# Fitting a minibinder to a Calocera viscosa NAD(P)-binding protein

The surface this binder covers combines an exposed β-strand edge with a largely nonpolar patch on a neighboring helix. It belongs to an NAD(P)-binding protein from Calocera viscosa, shown here as what may be a single domain. The 64-residue minibinder pairs its third strand with that edge and rests side chains on the helix and nearby loops.

Target sequence: MRAELKYLGEGGSIVNIASVAGVFGQWFARSYTAAKHGVVGLTKVAAKDYGDKGIRINAICPGPIVTALFHEGVEHGLYTLEKLGALTQLKRCGQPEEIGYIVALLLGEGASYVTGCAYLVDGGFMA

Starting binder sequence: MRVFLEVETADGETVEIEIPNAPDLSKRYVNFDGDLDDPVSLSELASNSTYSSDAGLRFRLVER

Computed backbone of the complex, before any changes:
């Protein structure tokens, strides 16, 4: 366990992609919700365990996002995105690059004091 | 050398977002899957490759 970290050296940044399901119980998604809560919990523990090596570890919790896979998938799925977007405070689903900007920020050394956090990037879905 | 996060857009194109103050890919990782056995293991995180979420988010770390 600690032997592998010894060989990794110091510094760096890890971003785990969770979901709003990491901090919110979603109807009919027990396994998914449990897995995403697990990602958030492990992020916090890993940040504590590796902080003395300068390794930053954070999670992103996206809300409803329009991805190419989902957009192309099913016309019914497109209508679901409209309904999910209406539940956000920004009244729309997010774009993948809107998640990407926050990920890039956390990976960079400008976020040098940010570790152990789970960041909602959800258009206010959880507000 | 400059490091970028490559992101698949909603229409299936790509955009690149520069990672500020990152001289190379070393020690930078994005992990999508909630593999609870060891979701933050160094061996998993050391493989810098295309990542995709179960919701269809797709990122890749690249140097230019």
């Amino acid at each position: 366990m600690r032997a592998e970290l010894k060989y990794l050296g110091e510094g760096g940044s890890i971003v785990n992609i969770a979901s709003v399901a990491g901090v919110f119980g979603q109807w009919f998604a027990r396994s998914y919700t449990a897995a995403k809560h697990g990602v958030v919990g492990l992020t916090k523990v890993a940040a504590k365990d590796y902080g003395d090596k300068g390794i930053r570890i954070n999670a992103i919790c996206p809300g409803p996002i329009v991805t190419a896979l989902f957009h192309e998938g099913v016309e019914h799925g497109l209508y679901t995105l409209e309904k999910l977007g209406a539940l956000t405070q920004l009244k729309r689903c997010g774009q993948p690059e809107e998640i990407g900007y926050i990920v890039a920020l956390l990976l960079g050394e400008g976020a040098s004091y940010v570790t152990g956090c789970a960041y909602l990037v959800d258009g206010g879905f959880m507000a | 050398m400059r490091v970028f996060l490559e992101v698949e857009t909603a229409d299936g194109e790509t955009v690149e977002i520069e990672i500020p103050n990152a001289p190379d890919l070393s020690k930078r990782y994005v992990n999508f899957d909630g593999d609870l056995d060891d979701p933050v293991s160094l061996s998993e995180l050391a493989s810098n490759s295309t990542y995709s979420s179960d919701a269809g988010l797709r990122f890749r770390l690249v140097e230019r």

All structures and outcomes here come from computation, and none has been checked at the bench. Each design is made from and compared with the reference, meaning the best design so far.

## 1. N21→Q and F59→L

Binder loop residue N21 touches target E109, while F59, on the binder's fifth strand, lies against target I17, I99 and G100. What follows from N21→Q with F59→L?

Computed binding holds steady, and the reference stays. Glutamine still meets target E109, while leucine only grazes target I17 and V103. New contacts from binder L36 and P39 may offset the missing ring.

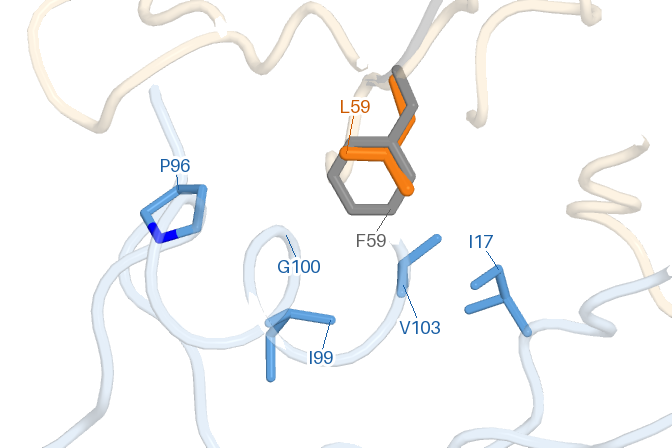
Binder F59→L, with the old side chain gray, the new one orange, and target I17, P96, I99, G100 and V103 blue. Throughout, dashed lines are the polar contacts of just the one model drawn; some don't hold up in repeat predictions, and the text doesn't count them.

## 2. L5→P and L57→M

On the binder's first strand, L5 rests on target G100 and V103; on its fifth, L57 meets target T67, P96 and I99. How do L5→P and L57→M fare together?

Computed binding goes down sharply, and both are dropped. Proline makes no lasting contact, and methionine loses target T67. Proline lacks a backbone NH and probably disturbs the strand, although either change could be responsible.

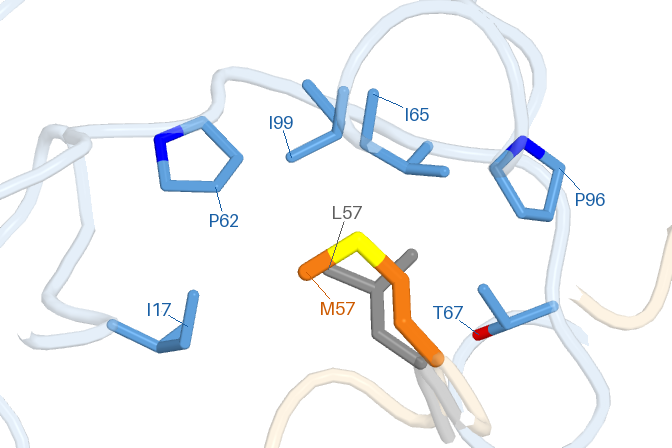
Binder L57→M among target I17, P62, I65, T67, P96 and I99.

## 3. G12→N and L57→S

Binder G12, on the second strand, just brushes target A68, while binder L57 sits against target T67, P96 and I99. What do G12→N and L57→S do?

The pair is computed to be unfavorable and is set aside. Asparagine remains peripheral, serine finds no stable partner, and the binder shifts on the target. A small polar side chain probably cannot replace leucine's nonpolar packing, though its effect is not isolated.

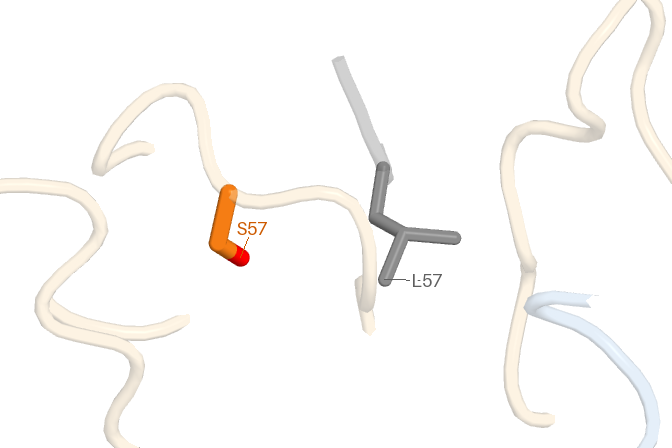
Binder L57→S, with the old binder laid onto the new pose.

## 4. E18→F and V40→I

The binder's second-strand E18 skims target A104, and its loop residue V40 has no consistent target contact. Does the added nonpolar bulk of E18→F and V40→I matter?

The design is computed to be neutral, so the reference stands. Neither side chain gains a contact, and binder P20 loses its backbone hydrogen bond to target E109. Hydrophobic surface presumably offers little unless the target buries it.

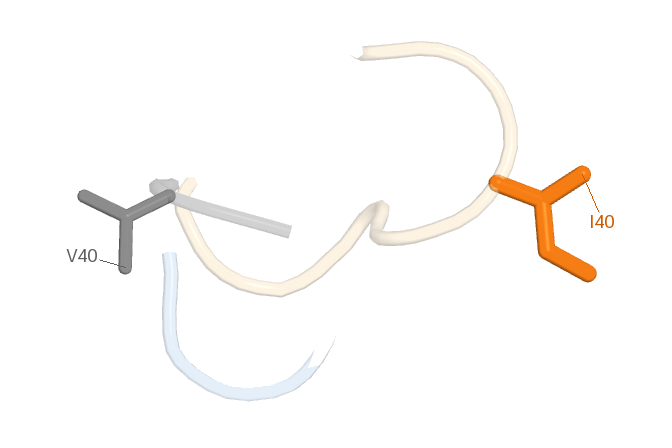
Binder V40→I, with the earlier binder superimposed on the new pose.

## 5. I17→K and N21→Y

Binder I17, on the second strand, covers target G100 and Y101, and binder N21 touches target E109. Where do I17→K and N21→Y lead?

Computed binding goes down, and neither is kept. Lysine meets target Y101 and A104 but leaves G100, while tyrosine touches target E109 and G110. A charge may suit this helix face poorly, but the tyrosine could share the blame.

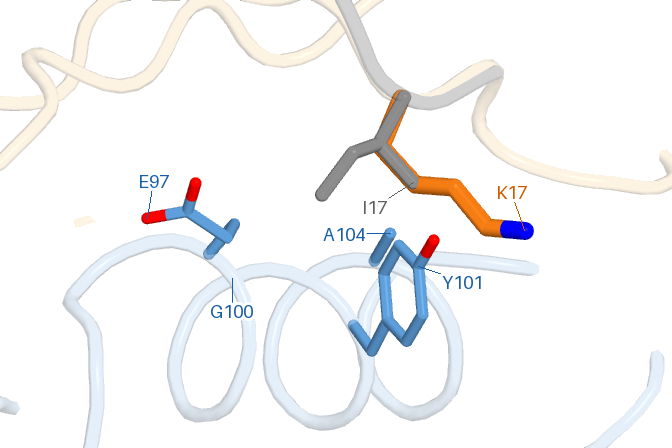
Binder I17→K beside target E97, G100, Y101 and A104.

## 6. Y29→R

Y29, on the binder's third strand, forms backbone hydrogen bonds with target S13 and V15 and leans on target I14. What happens with Y29→R?

Computed binding hardly moves, and tyrosine stays. Arginine preserves all these contacts, probably because strand pairing uses the backbone and its long aliphatic stem can stand in for the ring.

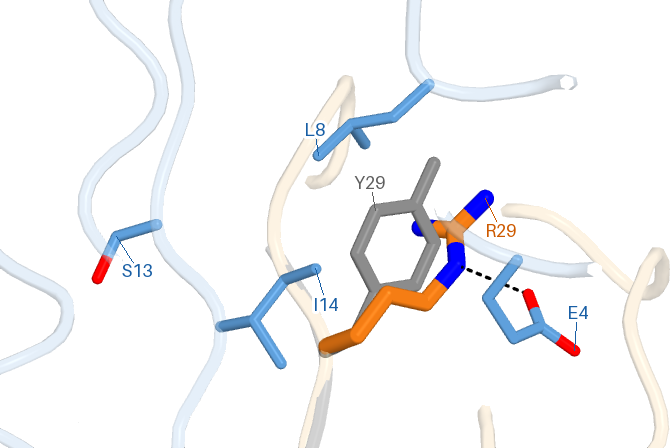
Binder Y29→R near target E4, L8, S13 and I14.

## 7. K27→Y

Binder loop residue K27 touches target G11 and hydrogen-bonds to the backbone of target E10 and S13. How does K27→Y compare?

It is computed to make little difference and is not adopted. Tyrosine keeps the backbone bond to target S13 but trades the other contacts for packing on target L8 and G9, apparently an even exchange.

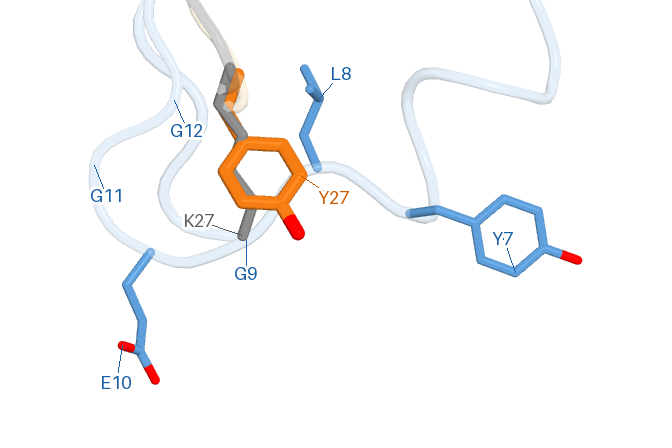
Binder K27→Y alongside target Y7 through G12.

## 8. N31→A and D54→K

The binder's third-strand N31 pairs with the backbone of target V15 and I17 and hydrogen-bonds to target N16. Its loop residue D54 touches target Y32 and forms a salt bridge with target K36. What comes of N31→A with D54→K?

Computed binding goes up, and this design becomes the reference. Alanine retains the backbone pairing, while lysine only brushes target S19 and L69. Binder D33 now hydrogen-bonds to the backbone of target I17 and S19 and touches target A18. Extended pairing may outweigh the lost polar contacts, but neither change can be credited alone.

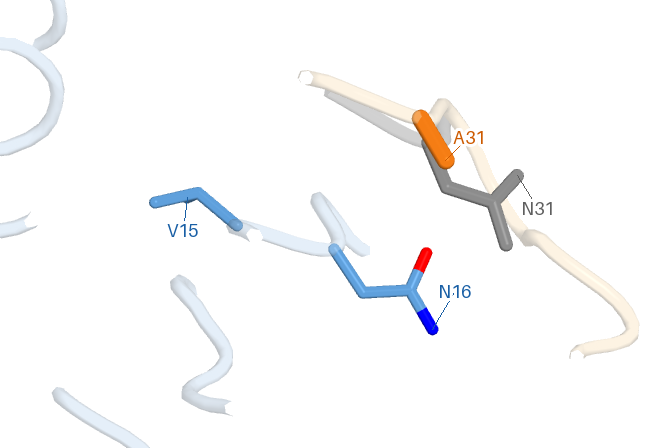
Binder N31→A next to target V15 and N16.

## 9. F32→W

Binder F32, also on the third strand, rests on target I17. What does the larger ring of F32→W bring?

The change is computed to be unfavorable and is discarded. Tryptophan still touches target I17, but binder D33 loses contact with target A18. The extra bulk may keep the neighboring loop from settling.

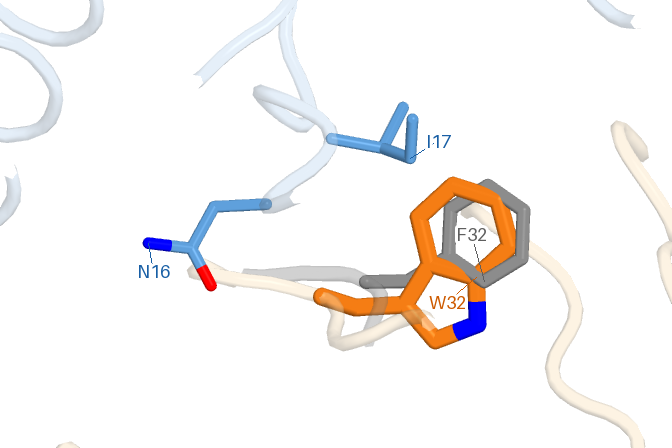
Binder F32→W beside target N16 and I17.

## 10. I17→Y

In the reference, binder I17 contacts target E97, G100 and Y101. How does this helix face receive I17→Y?

Computed binding is essentially unchanged, and isoleucine remains. Tyrosine keeps those contacts, reaches target A104 and hydrogen-bonds to the backbone of target E97. That bond may merely repay the cost of taking the hydroxyl out of water.

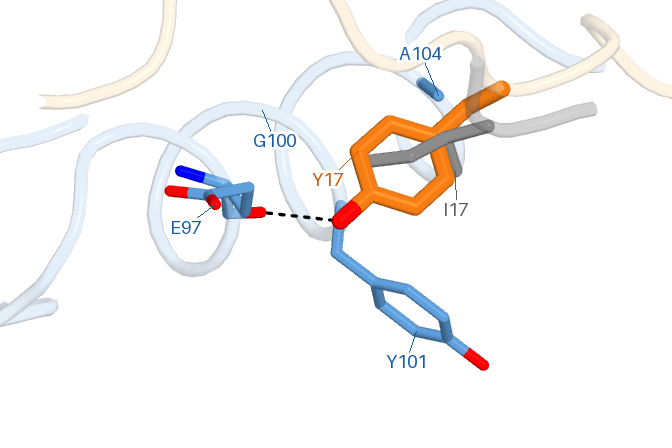
Binder I17→Y with target E97, G100, Y101 and A104.

## 11. A31→I

Binder A31 pairs through its backbone with target V15 and I17. What is the effect of a branched side chain here, A31→I?

Computed binding goes down, so alanine stays. Isoleucine keeps the pairing and adds packing on target I14 and N16, but binder V30 and D33 lose their packing on target I17 and A18, respectively. Bulk here seems to disturb the fit of its neighbors.

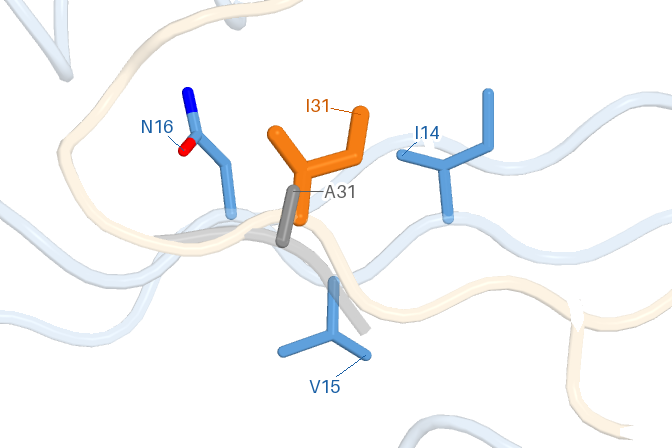
Binder A31→I against target I14, V15 and N16.

## 12. R28→H

Binder R28, on the third strand, hydrogen-bonds to the backbone of target L107 and forms a salt bridge with target E109. What does R28→H do?

It is computed to be favorable and joins the reference. Histidine nestles against target G12 and S13, hydrogen-bonding to the serine's backbone and side chain. Farther along, binder G34 gains a backbone bond to target I17. A closer fit along the strand may be worth more than a salt bridge competing with water.

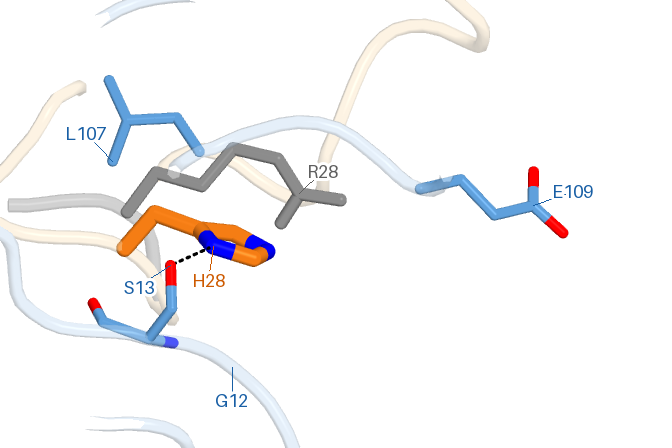
Binder R28→H among target G12, S13, L107 and E109.

## 13. Y29→H and K54→P

Besides its backbone pairing, binder Y29 now lies on target L8 and I14, while binder K54 grazes target L69. How do Y29→H and K54→P turn out?

Together they are computed to be unfavorable and are left behind. Histidine keeps the pairing and target I14 but loses target L8; proline makes only glancing contacts. Binder G34 also loses its backbone bond. Either the smaller ring or a stiffer loop could explain the result.

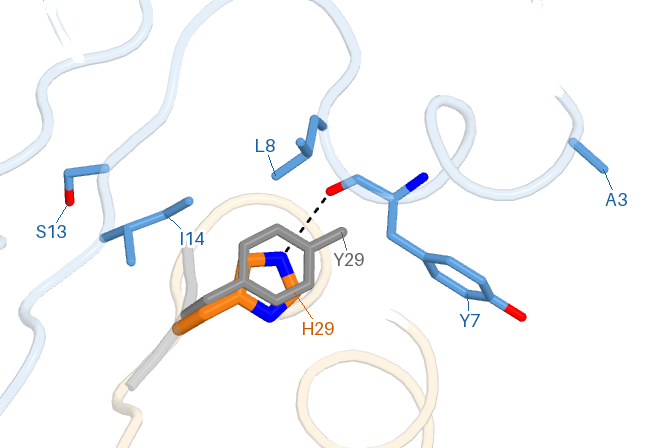
Binder Y29→H near target A3, Y7, L8, S13 and I14.

## 14. A55→L

Binder loop residue A55 hydrogen-bonds through its backbone to target T67. Does A55→L alter the picture?

Computed binding stays level, and the reference is retained. Leucine keeps the bond and touches target A21 and G22, contacts that may be too superficial to count.

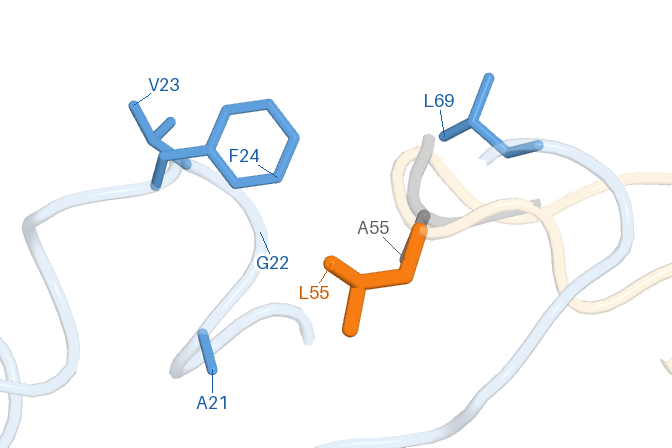
Binder A55→L beside target A21, G22, V23, F24 and L69.

## 15. I19→L and A55→K

Binder I19 sits in a loop against target A104 and L107, and binder A55 bonds to target T67. What results from I19→L with A55→K?

The pair is computed to be strongly unfavorable and is rejected. Both positions keep their partners, and lysine adds target A21. Elsewhere some contacts form and others vanish, including the backbone bond of binder G34. The contacts do not explain so large a drop or reveal which change causes it.

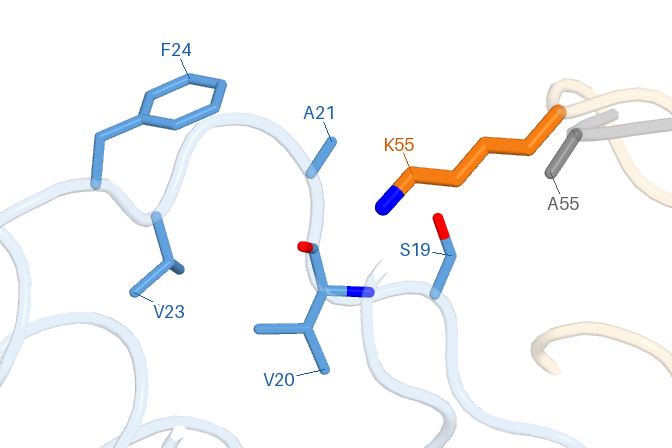
Binder A55→K near target S19, V20, A21, V23 and F24.

## 16. N21→L and L57→A

Binder N21 touches target E109, and binder L57 occupies the space by target T67, P96 and I99. What about N21→L with L57→A?

Computed binding goes down steeply, and the reference stands. The new leucine scarcely reaches target E109, and alanine only skims target T67. Lost nonpolar packing at binder position 57 is the likelier cause, though the accompanying change may contribute.

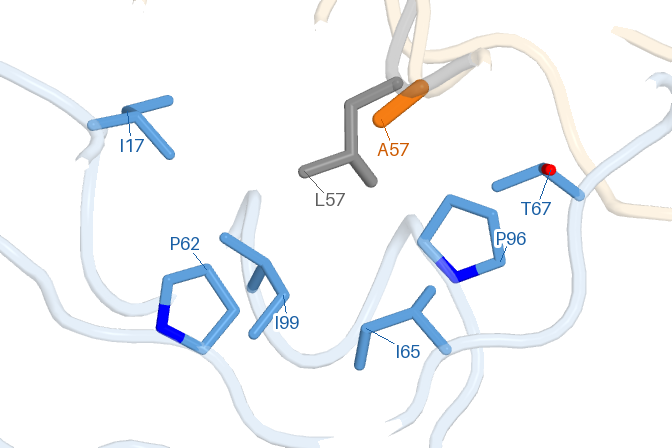
Binder L57→A with target I17, P62, I65, T67, P96 and I99.

## 17. A10→V and I17→V

Binder loop residue A10 touches target V66, and binder I17 covers target G100 and Y101. How do A10→V and I17→V perform?

The design is computed to be on a par with the reference, which stays. Both valines keep the same partners, suggesting that these sites tolerate modest differences in nonpolar size.

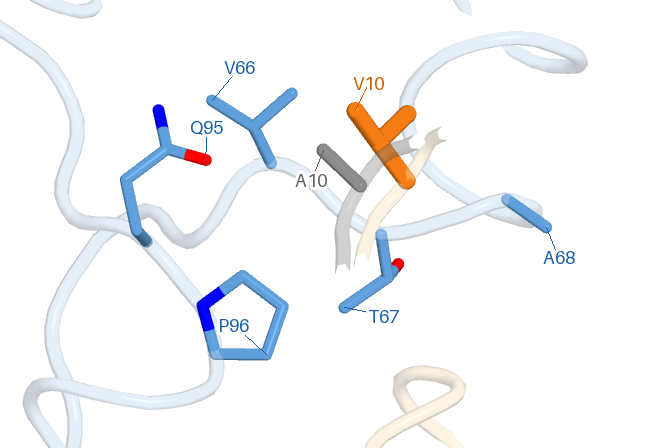
Binder A10→V near target V66, T67, A68, Q95 and P96.

## 18. L36→F

Binder L36 reaches from a loop to target N16 and L42. What does an aromatic ring do here, in L36→F?

Computed binding goes down, and leucine is kept. Phenylalanine retains those partners and adds target T43 and I57. The contacts alone do not account for the decline, though the rigid ring may crowd the site.

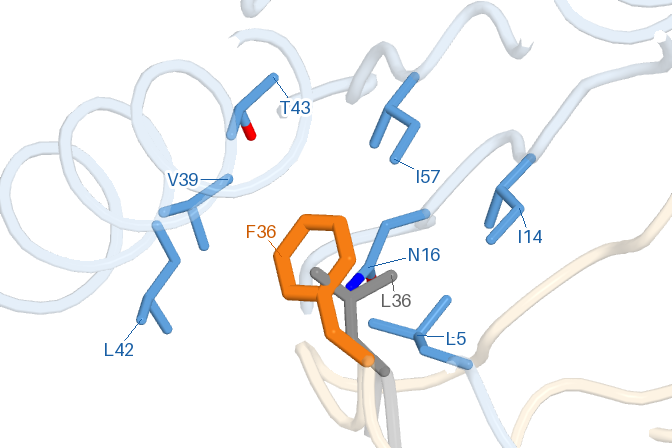
Binder L36→F among target residues including N16, L42, T43 and I57.

## 19. L5→I

The binder's first-strand L5 rests on target G100 and V103. What happens when L5→I moves the side chain's branch point?

The change is computed to be highly unfavorable and is not retained. Isoleucine touches target V103 and A104 but leaves G100, and binder G34 loses its backbone bond to target I17. Leucine may fill the hollow over the target glycine, a contact that proline also loses.

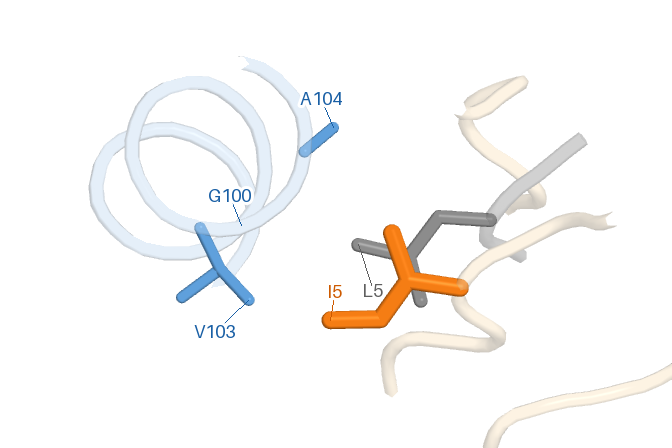
Binder L5→I against target G100, V103 and A104.

## What this target wants from a binder

The best overall is design 12, which carries R28→H, N31→A and D54→K. Its computed binding is far better than that of the start, and its interface is predicted with confidence.

Final binder sequence: MRVFLEVETADGETVEIEIPNAPDLSKHYVAFDGDLDDPVSLSELASNSTYSSKAGLRFRLVER

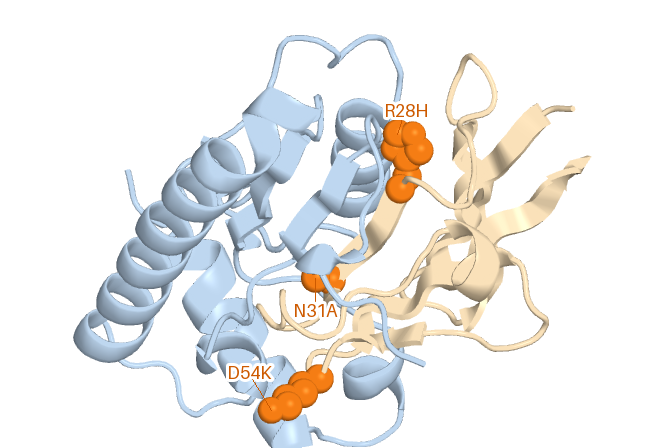
The whole final complex, with the target pale blue, the binder pale orange, and side chains that differ from the start as orange spheres.

The predictions favor extended backbone pairing between binder residues 27 to 34 and target S13, V15 and I17. Along this stretch of the binder, they prefer histidine to arginine at 28, alanine to isoleucine at 31, and phenylalanine to tryptophan at 32. Position 27 accepts lysine or tyrosine, and 29 accepts tyrosine or arginine.

On the target helix, they favor well-fitted nonpolar side chains. The clearest case is binder L5 over target G100 and V103. Paired changes also suggest keeping binder L57 against target T67, P96 and I99 and, less certainly, binder I19 against target A104 and L107. Binder position 17 is more permissive, with isoleucine, valine and tyrosine all covering target G100 and Y101.

The predictions argue against extra bulk at binder positions 31, 32 and 36, against reshaping its L5, and probably against shrinking its L57 or placing a charge at its position 17. Added contacts and preserved salt bridges are unreliable guides here, and computed binding appears to depend more on side chains that fit the helix while letting the strands stay paired.